Designing a minibinder against a Nitrospinota cytochrome c

A lone phenylalanine supplies the only aromatic side chain at this site on cytochrome c from Nitrospinota. Around it lie loops and short helical stretches rich in methionine, proline and glycine. The structures and binding outcomes described here all come from a predictive model, and none has been measured.

Target sequence: MRRQRRVRIWVRGIMVFFAGGLFLGSSVWAEESGQCPQPRFTGKAPDAVYNLKNPLEPNPENLSAGEVLFQNRAKPMPCKMCHGVKGDGQGPMSKGFDPPPRNFTCAQTINGVPDGQLFWIIQNGSPGTGMLAFKSLKDDQVWQVVLFIRKLVQP

Starting binder, 72 residues: RDLEELLDRFGDGGEEDREFRAYMSESRTRKLLQRLNKDDDDYYYYQFLLYLRRLYKSDPPRFRRFMRKLIE

Here is the predicted structure of the unmutated complex.
């Protein structure tokens, strides 16, 4: 009878797979600071913003301005306080957040995120997370931070 | 000293303030705040305390989870 073979194969495959999957599933659910890749929990920007490309050239002046904002000058806090000096999501405040801050060094996570999505998240924050809205930054300052964030990605 | 002055500015003696002050006065929290104050100017220290106060007022359970994880 095909039914009894299906049940035994199904139970063996599922039991072995679920046993391994249960162990791995528990690991996949629990996010850690600096994890790569990270699940996306952020709501999508409106289509008009989502599809924007960074209008700034990645020249030394713009990258330096982005770095200064990221490391020192962004308000209400420098980005490094949560994301870390290296942008690895392990800043001094990172342990308090659930989900953890984005690891910008993770190509697998960040390369699939459009410029406009990063721009939107910086301006508006990410509801349900600890990512703050940076409403006091001018548009070009937000774009400069996005340029700098792209420089933090490691292959 | 600066922490106590700021806590006095935020306090009104109510139940919510008592819980917030207890978290801010915990020795691990004070050590964390002292490191932040030494590493950065008073602006970052003040902004971090404002963030904690806003979180406490808007979402006390989330504040408690945040503080537990932060000072572990």
């Amino acid at each position: 009878m095909r039914r009894q073979r299906r049940v035994r194969i199904w139970v063996r495959g599922i039991m072995v797979f679920f046993a391994g999957g249960l162990f791995l599933g528990s690991s996949v659910w629990a996010e850690e600071s600096g994890q790569c890749p990270q699940p996306r929990f952020t709501g999508k920007a409106p289509d008009a913003v989502y599809n924007l490309k960074n209008p700034l050239e990645p020249n030394p002046e713009n990258l330096s301005a982005g770095e200064v904002l990221f490391q020192n000058r962004a308000k209400p806090m420098p980005c490094k306080m949560c994301h870390g000096v290296k942008g690895d999501g392990q800043g001094p405040m990172s342990k308090g957040f659930d989900p953890p801050p984005r690891n910008f060094t993770c190509a697998q996570t960040i390369n699939g995120v459009p410029d406009g999505q990063l721009f939107w998240i910086i301006q508006n924050g990410s509801p349900g997370t600890g990512m703050l809205a940076f409403k006091s930054l001018k548009d070009d300052q937000v774009w400069q931070v996005v340029l700098f964030i792209r420089k933090l990605v490691q292959p | 000293r600066d922490l106590e002055e700021l806590l006095d500015r935020f306090g009104d003696g109510g139940e919510e303030d008592r819980e917030f002050r207890a978290y801010m006065s915990e020795s691990r929290t004070r050590k964390l705040l002292q490191r932040l104050n030494k590493d950065d100017d008073d602006y970052y220290y003040y902004q971090f305390l404002l963030y904690l106060r806003r979180l406490y007022k808007s979402d006390p359970p989330r504040f408690r989870r945040f503080m537990r994880k932060l000072i572990e």

The starting binder has no reliable modelled placement on the target. Each mutant carries replacements in the binder and is compared with the parent sequence, meaning the best design up to that point.

1. What is the expected binding consequence of Y43F+Q47L? Prediction: Reduced binding. Both replacements make the binder's fourth helix less polar, one removing a hydroxyl and the other an amide. Neither the mutant nor the parent sequence docks reliably, so contacts cannot explain the decline. The pair is set aside.

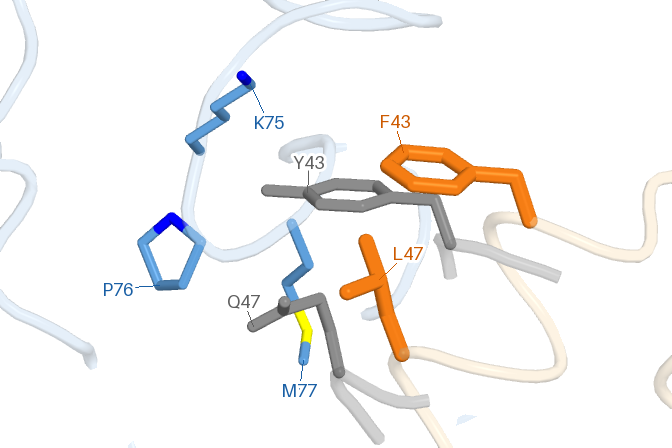
Y43F+Q47L with target Lys75, Pro76 and Met77; in the close-ups, old side chains are gray, new ones orange and target residues blue. In every panel, a dashed line is a polar contact in that particular model; the discussion ignores those that don't recur across predictions.

2. If you tried R62Q+L70E, what would you anticipate for predicted binding? Prediction: A decline. The binder's fifth helix loses a positive charge and trades a leucine for an acid. Again there is no trustworthy complex from which to read a cause, and the parent sequence stays.

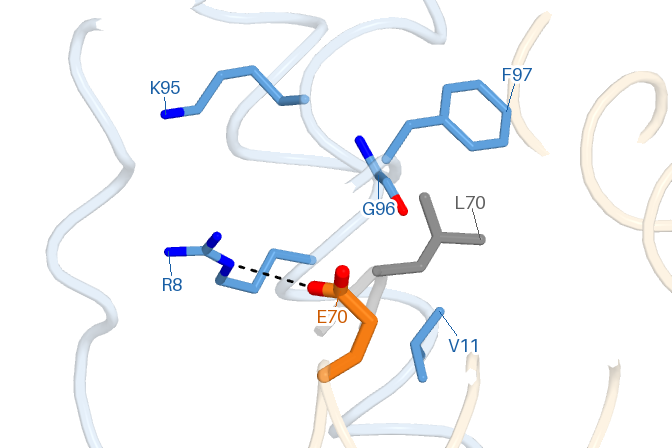
L70E with target Lys95, Gly96 and Phe97, the old binder overlaid on the new pose.

3. If we swap in R54L+R62I, is the binder expected to hold the target differently? Prediction: Yes, it holds on better. A defined interface appears, with binder Leu54 against target Pro76 and binder Ile62 against target Gly128 and Thr129. Compact hydrophobic side chains probably suit these uncharged loop surfaces better than arginines do, though neither replacement can be credited alone. Both are carried forward.

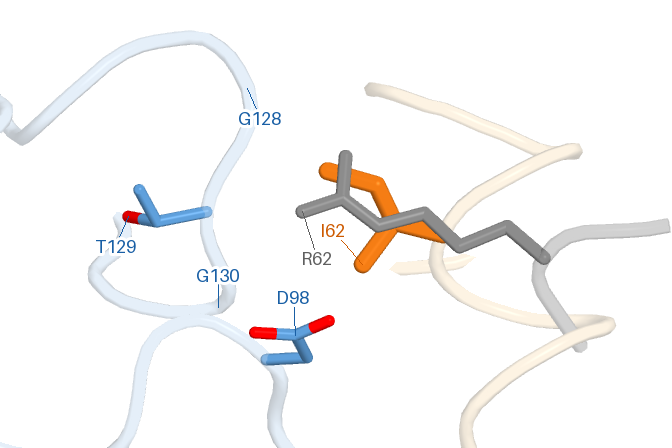
R62I with target Asp98, Gly128, Thr129 and Gly130.

4. Would dropping Y51V+L54S from the panel mean missing a better predicted binder? Prediction: No, binding declines sharply. In the parent sequence, Tyr51 on the fourth helix touches target Met77, Met93, Phe97 and Leu132 and hydrogen-bonds to the backbone of target Gly130. Binder Leu54 covers target Pro76. With both shortened, the model finds no dependable placement, plausibly because so much nonpolar contact is removed at once.

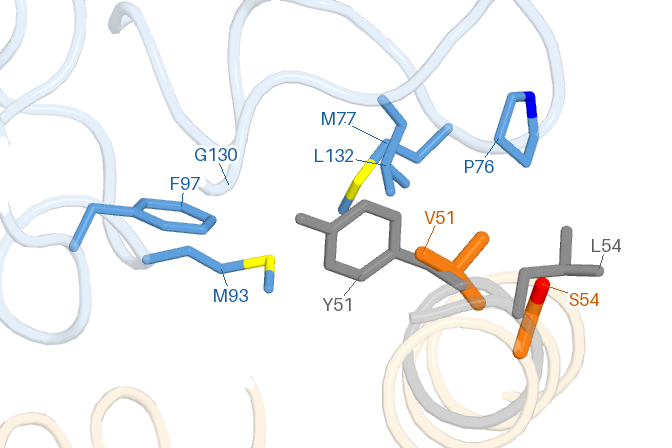
Y51V+L54S with target Pro76, Met77, Met93, Phe97, Gly130 and Leu132.

5. Which word fits the predicted binding of S58I+F66Y, stronger or weaker? Prediction: Much weaker. Binder Ser58 only grazes target Leu132, while binder Phe66 rests against target Met93, Gly96 and Phe97. The mutant no longer docks convincingly. A branched side chain at 58 or an added hydroxyl at 66 might fit poorly, but the pair does not tell us which.

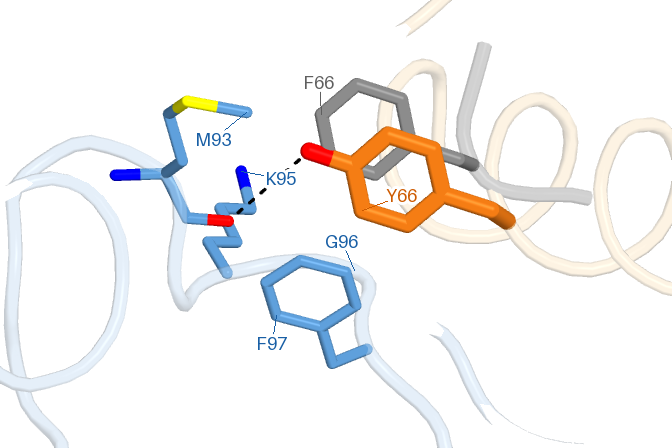
F66Y with target Met93, Lys95, Gly96 and Phe97.

6. How would you sum up the computed effect of Y51E? Prediction: Greatly reduced binding. This single replacement is enough to lose the defined complex. Glutamate would bring a charge among the target's methionines, Phe97 and Leu132, with no ring to fill the space between them. Tyrosine likely suits the spot because it offers both a broad nonpolar face and a hydrogen bond to target Gly130.

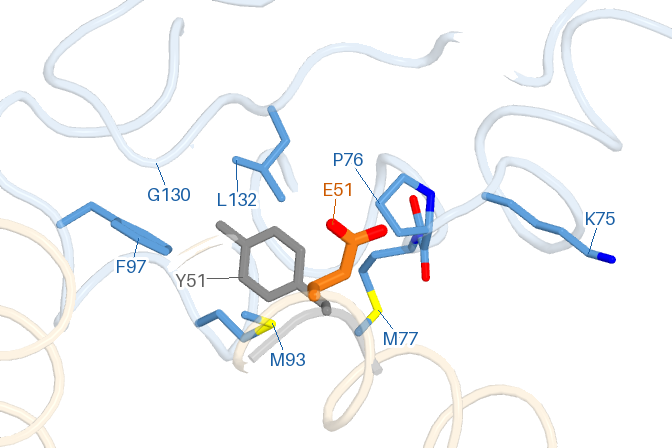
Y51E overlaid on the earlier design's pose, with target Met77, Met93, Phe97, Gly130 and Leu132.

7. What outcome would you expect from S58R+F66M? Prediction: An improvement. Binder Arg58 lies along target Leu132 and hydrogen-bonds to the backbone of target Thr129 and Met131. Binder Met66 keeps the contacts with target Gly96 and Phe97 but gives up Met93, which binder Leu70 now reaches.

Elsewhere, binder Phe48 meets target Met81, binder Lys69 forms a salt bridge with target Asp98, and binder Tyr51 slips away from target Phe97. Long, flexible side chains may adapt well to these loops. The two replacements enter the parent sequence together.

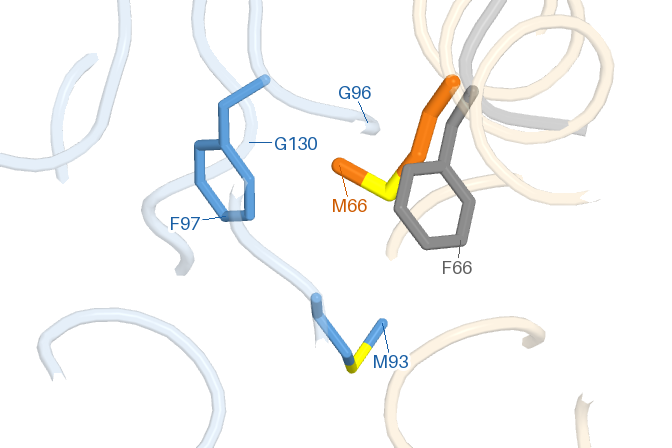
F66M with target Met93, Gly96, Phe97 and Gly130.

8. Does Y51T change the binder's modelled hold on the target? Prediction: Yes, it loses hold badly. Binder Tyr51 now touches target Pro76, Met77, Met93 and Leu132 and still bonds to the Gly130 backbone. Threonine retains a hydroxyl, but on a side chain presumably too short to span this pocket. No reliable complex remains.

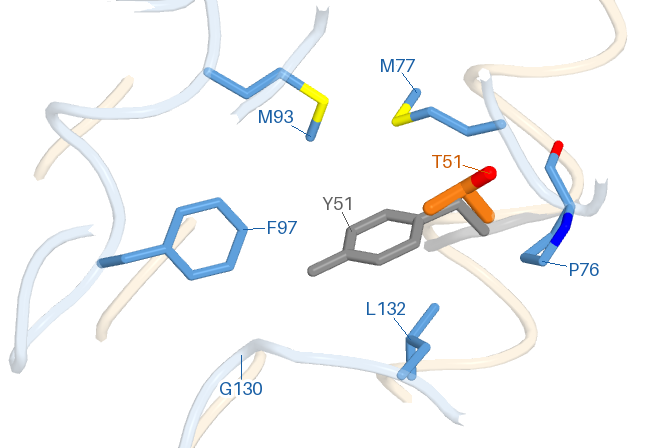
Y51T with target Pro76, Met77, Met93, Phe97, Gly130 and Leu132.

9. Would leaving out Y51V cost us a better predicted binder? Prediction: No, binding falls steeply. Valine is tested here with binder Leu54 intact, and the defined placement still disappears. Being hydrophobic is apparently not enough at this position, since valine has neither the reach of tyrosine nor a group that can bond to target Gly130.

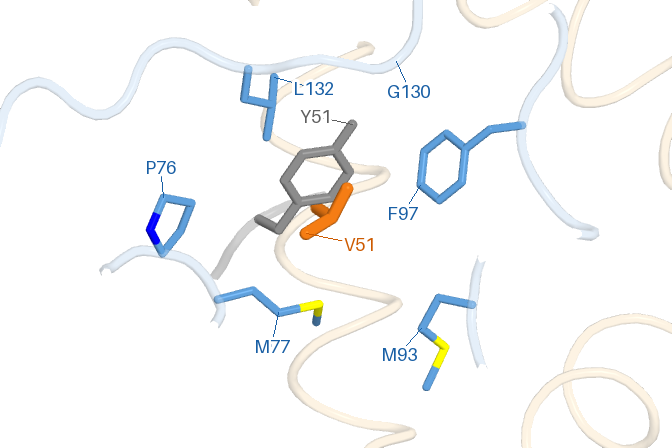
Y51V with target Pro76, Met77, Met93, Phe97, Gly130 and Leu132.

10. Is Q47S+L52S expected to bind more strongly or more weakly? Prediction: More strongly. Binder Gln47 touches target Pro78 and hydrogen-bonds to the backbone of target Ala74, whereas Ser47 sits against target Met77. Binder Leu52 merely brushes target Met93, and Ser52 makes no lasting contact.

Binder Tyr44 gains target Met81 and binder Leu70 gains target Lys95, while the Phe48 contact with target Met81 and the Lys69 salt bridge to target Asp98 are lost. Smaller side chains may let the helix settle differently, but these trades do not clearly explain the gain. Both serines are kept.

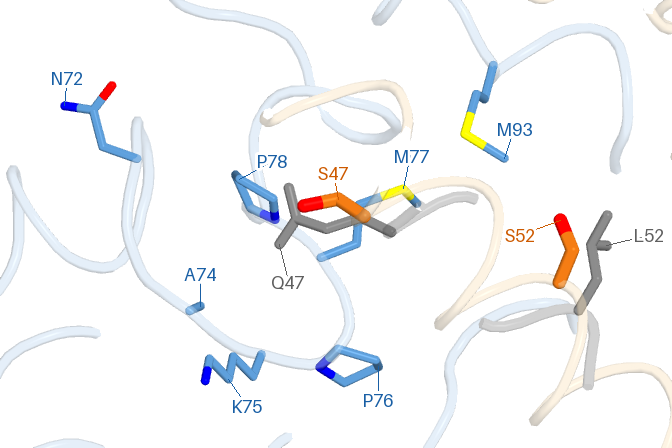
Q47S+L52S with target Ala74, Met77, Pro78 and Met93.

11. What does R58E do to predicted binding? Prediction: It leaves binding about unaltered. Binder Glu58 still leans on target Leu132 but lacks the arginine's hydrogen bonds to the target's Thr129 and Met131 backbone. Binder Ile62 picks up target Phe97, and binder Arg35 comes near the like-charged target Lys95. Tolerance of a charge reversal suggests that those hydrogen bonds are dispensable and that the unbranched stem may matter more. Arg58 stays.

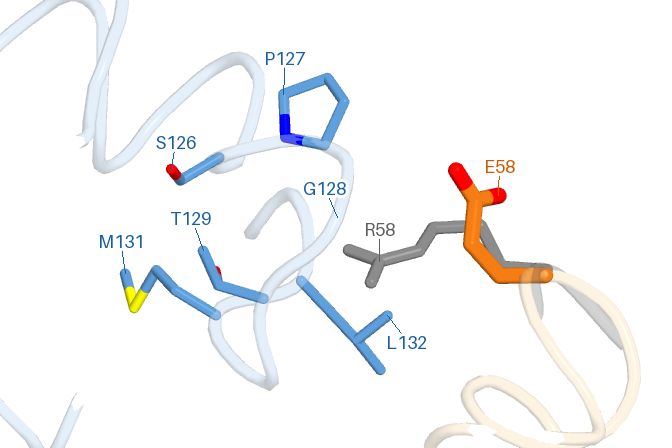
R58E with target Thr129, Met131 and Leu132.

12. If you tried L50Y, what would you expect for binding? Prediction: Essentially no change. Leucine and tyrosine at this position on the fourth helix both rest on target Pro76, and the mutant loses the contact between binder Tyr44 and target Pro78. The larger ring finds no new partner, so leucine seems sufficient and is retained.

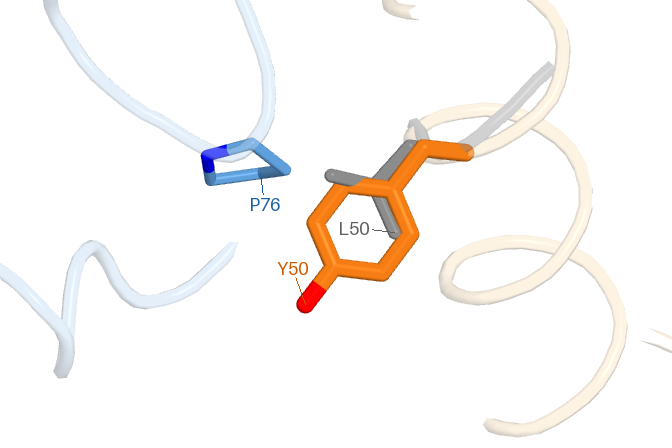
L50Y with target Pro76.

13. With Y51H+M66N swapped in, does the modelled grip differ? Prediction: Yes, it loosens greatly. Binder His51 preserves most of the tyrosine's contacts, including the bond to target Gly130, though it misses Pro76. Binder Asn66 touches target Gly96 as well as the Phe97 that methionine reaches.

Binder Leu54 gains target Leu132, and binder Arg65 and Lys69 bond to the backbone of target Asp98 and Phe97, respectively. Binder Tyr44 loses target Pro78, and binder Leu70 loses target Met93. So similar a set of contacts hardly explains the drop. Placing more polar groups against a greasy surface may be costly, but either replacement could be responsible, and neither is kept.

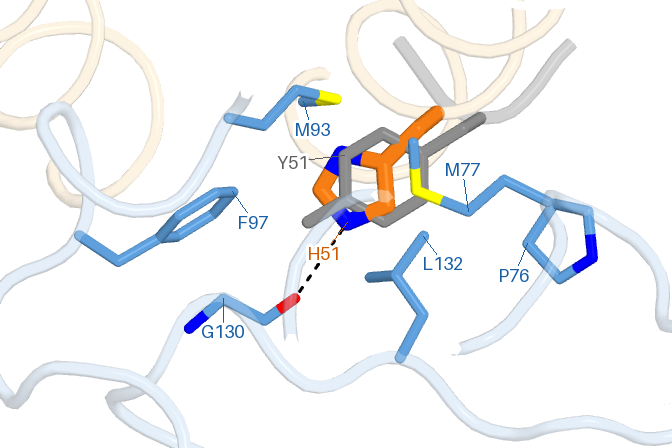
Y51H with target Pro76, Met77, Met93, Phe97, Gly130 and Leu132.

14. Would omitting R21V+K69R mean overlooking a better predicted binder? Prediction: No, it binds about the same. Position 21, on the binder's second helix, has no persistent target contact with either side chain. Binder Arg69 keeps the lysine's contact with target Gly96 and adds contact and a backbone hydrogen bond with target Lys95. These additions bring no evident benefit, so the parent sequence stands.

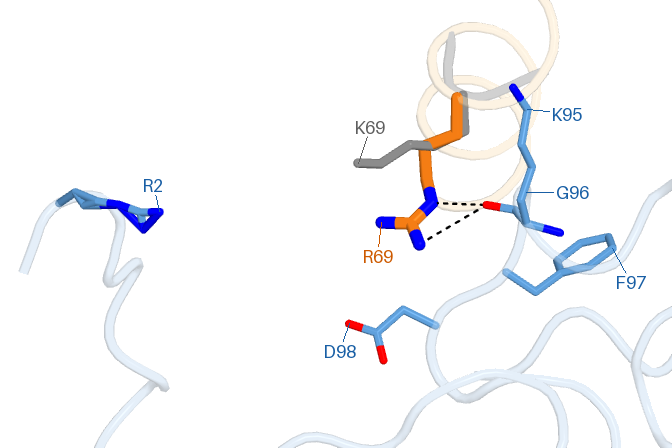
K69R with target Lys95, Gly96, Phe97 and Asp98.

15. For the computed binding of Y44L, is the word stronger or weaker? Prediction: Stronger. Binder Tyr44, on the fourth helix, touches target Pro78, Lys80 and Met81 and hydrogen-bonds to Lys80. Leucine gives up the lysine and keeps the two nonpolar partners. Binder Tyr43 also gains target Arg73, and binder Arg65 bonds to the backbone of target Gly96. A compact side chain may fit the proline and methionine well enough to outweigh the lost hydrogen bond. Leu44 is carried forward.

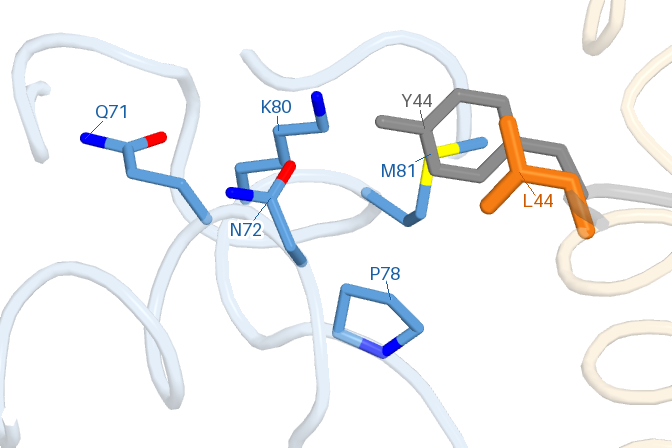
Y44L with target Pro78, Lys80 and Met81.

16. What binding consequence is expected from F48M+L55Q? Prediction: Greatly reduced binding. Binder Phe48 lies against target Met77 and Met93, and binder Leu55 against target Leu132. The mutant cannot be placed with any certainty. Losing a rigid ring and making a nonpolar contact polar could each weaken the packing on either side of binder Tyr51, and their effects cannot be separated. Neither is adopted.

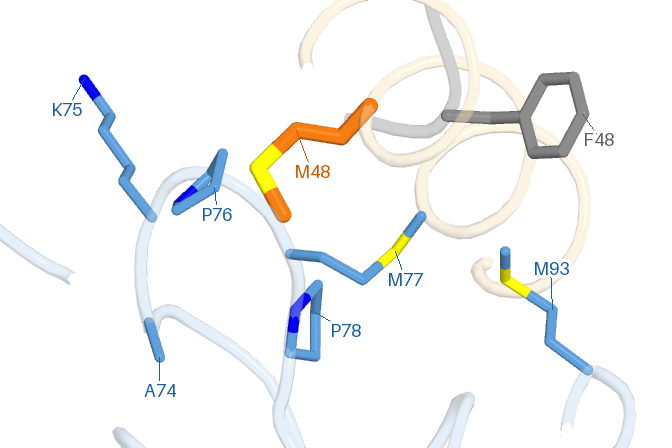
F48M overlaid on the earlier design's pose, with target Met77, Pro78 and Met93.

The best design overall is mutant 15, which differs from the start by Y44L+Q47S+L52S+R54L+S58R+R62I+F66M. Its predicted binding is far better than the starting binder's, and its interface is modelled with confidence.

Final binder: RDLEELLDRFGDGGEEDREFRAYMSESRTRKLLQRLNKDDDDYLYYSFLLYSRLLYKRDPPIFRRMMRKLIE

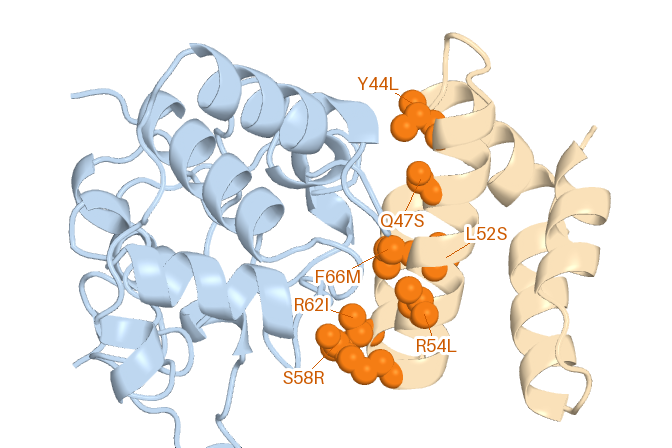
The whole final complex, with the target pale blue, the binder pale orange and side chains that differ from the start as orange spheres.

The predictions favor a largely hydrophobic binder face centred on Tyr51, which reaches target Pro76, Met77, Met93, Phe97 and Leu132 and bonds to the Gly130 backbone. Along the same binder helix, they favor leucine at 44 against target Pro78 and Met81, and leucine at 50 and 54 over target Pro76. Binder Phe48 and Leu55, small serines at 47 and 52, and Ile62 and Met66 against the target's glycine-containing loops also belong to the favored design, although their support comes from paired replacements.

There is more latitude at binder position 58, which takes a long side chain of either charge, at 50, which accepts tyrosine, and apparently at 69, which accepts arginine. The predictions argue against a short or charged residue at 51 and, less directly, against polar replacements at 54, 55 and 66. Above all, they discourage giving up nonpolar packing at the centre, while hydrogen bonds at the rim often prove expendable.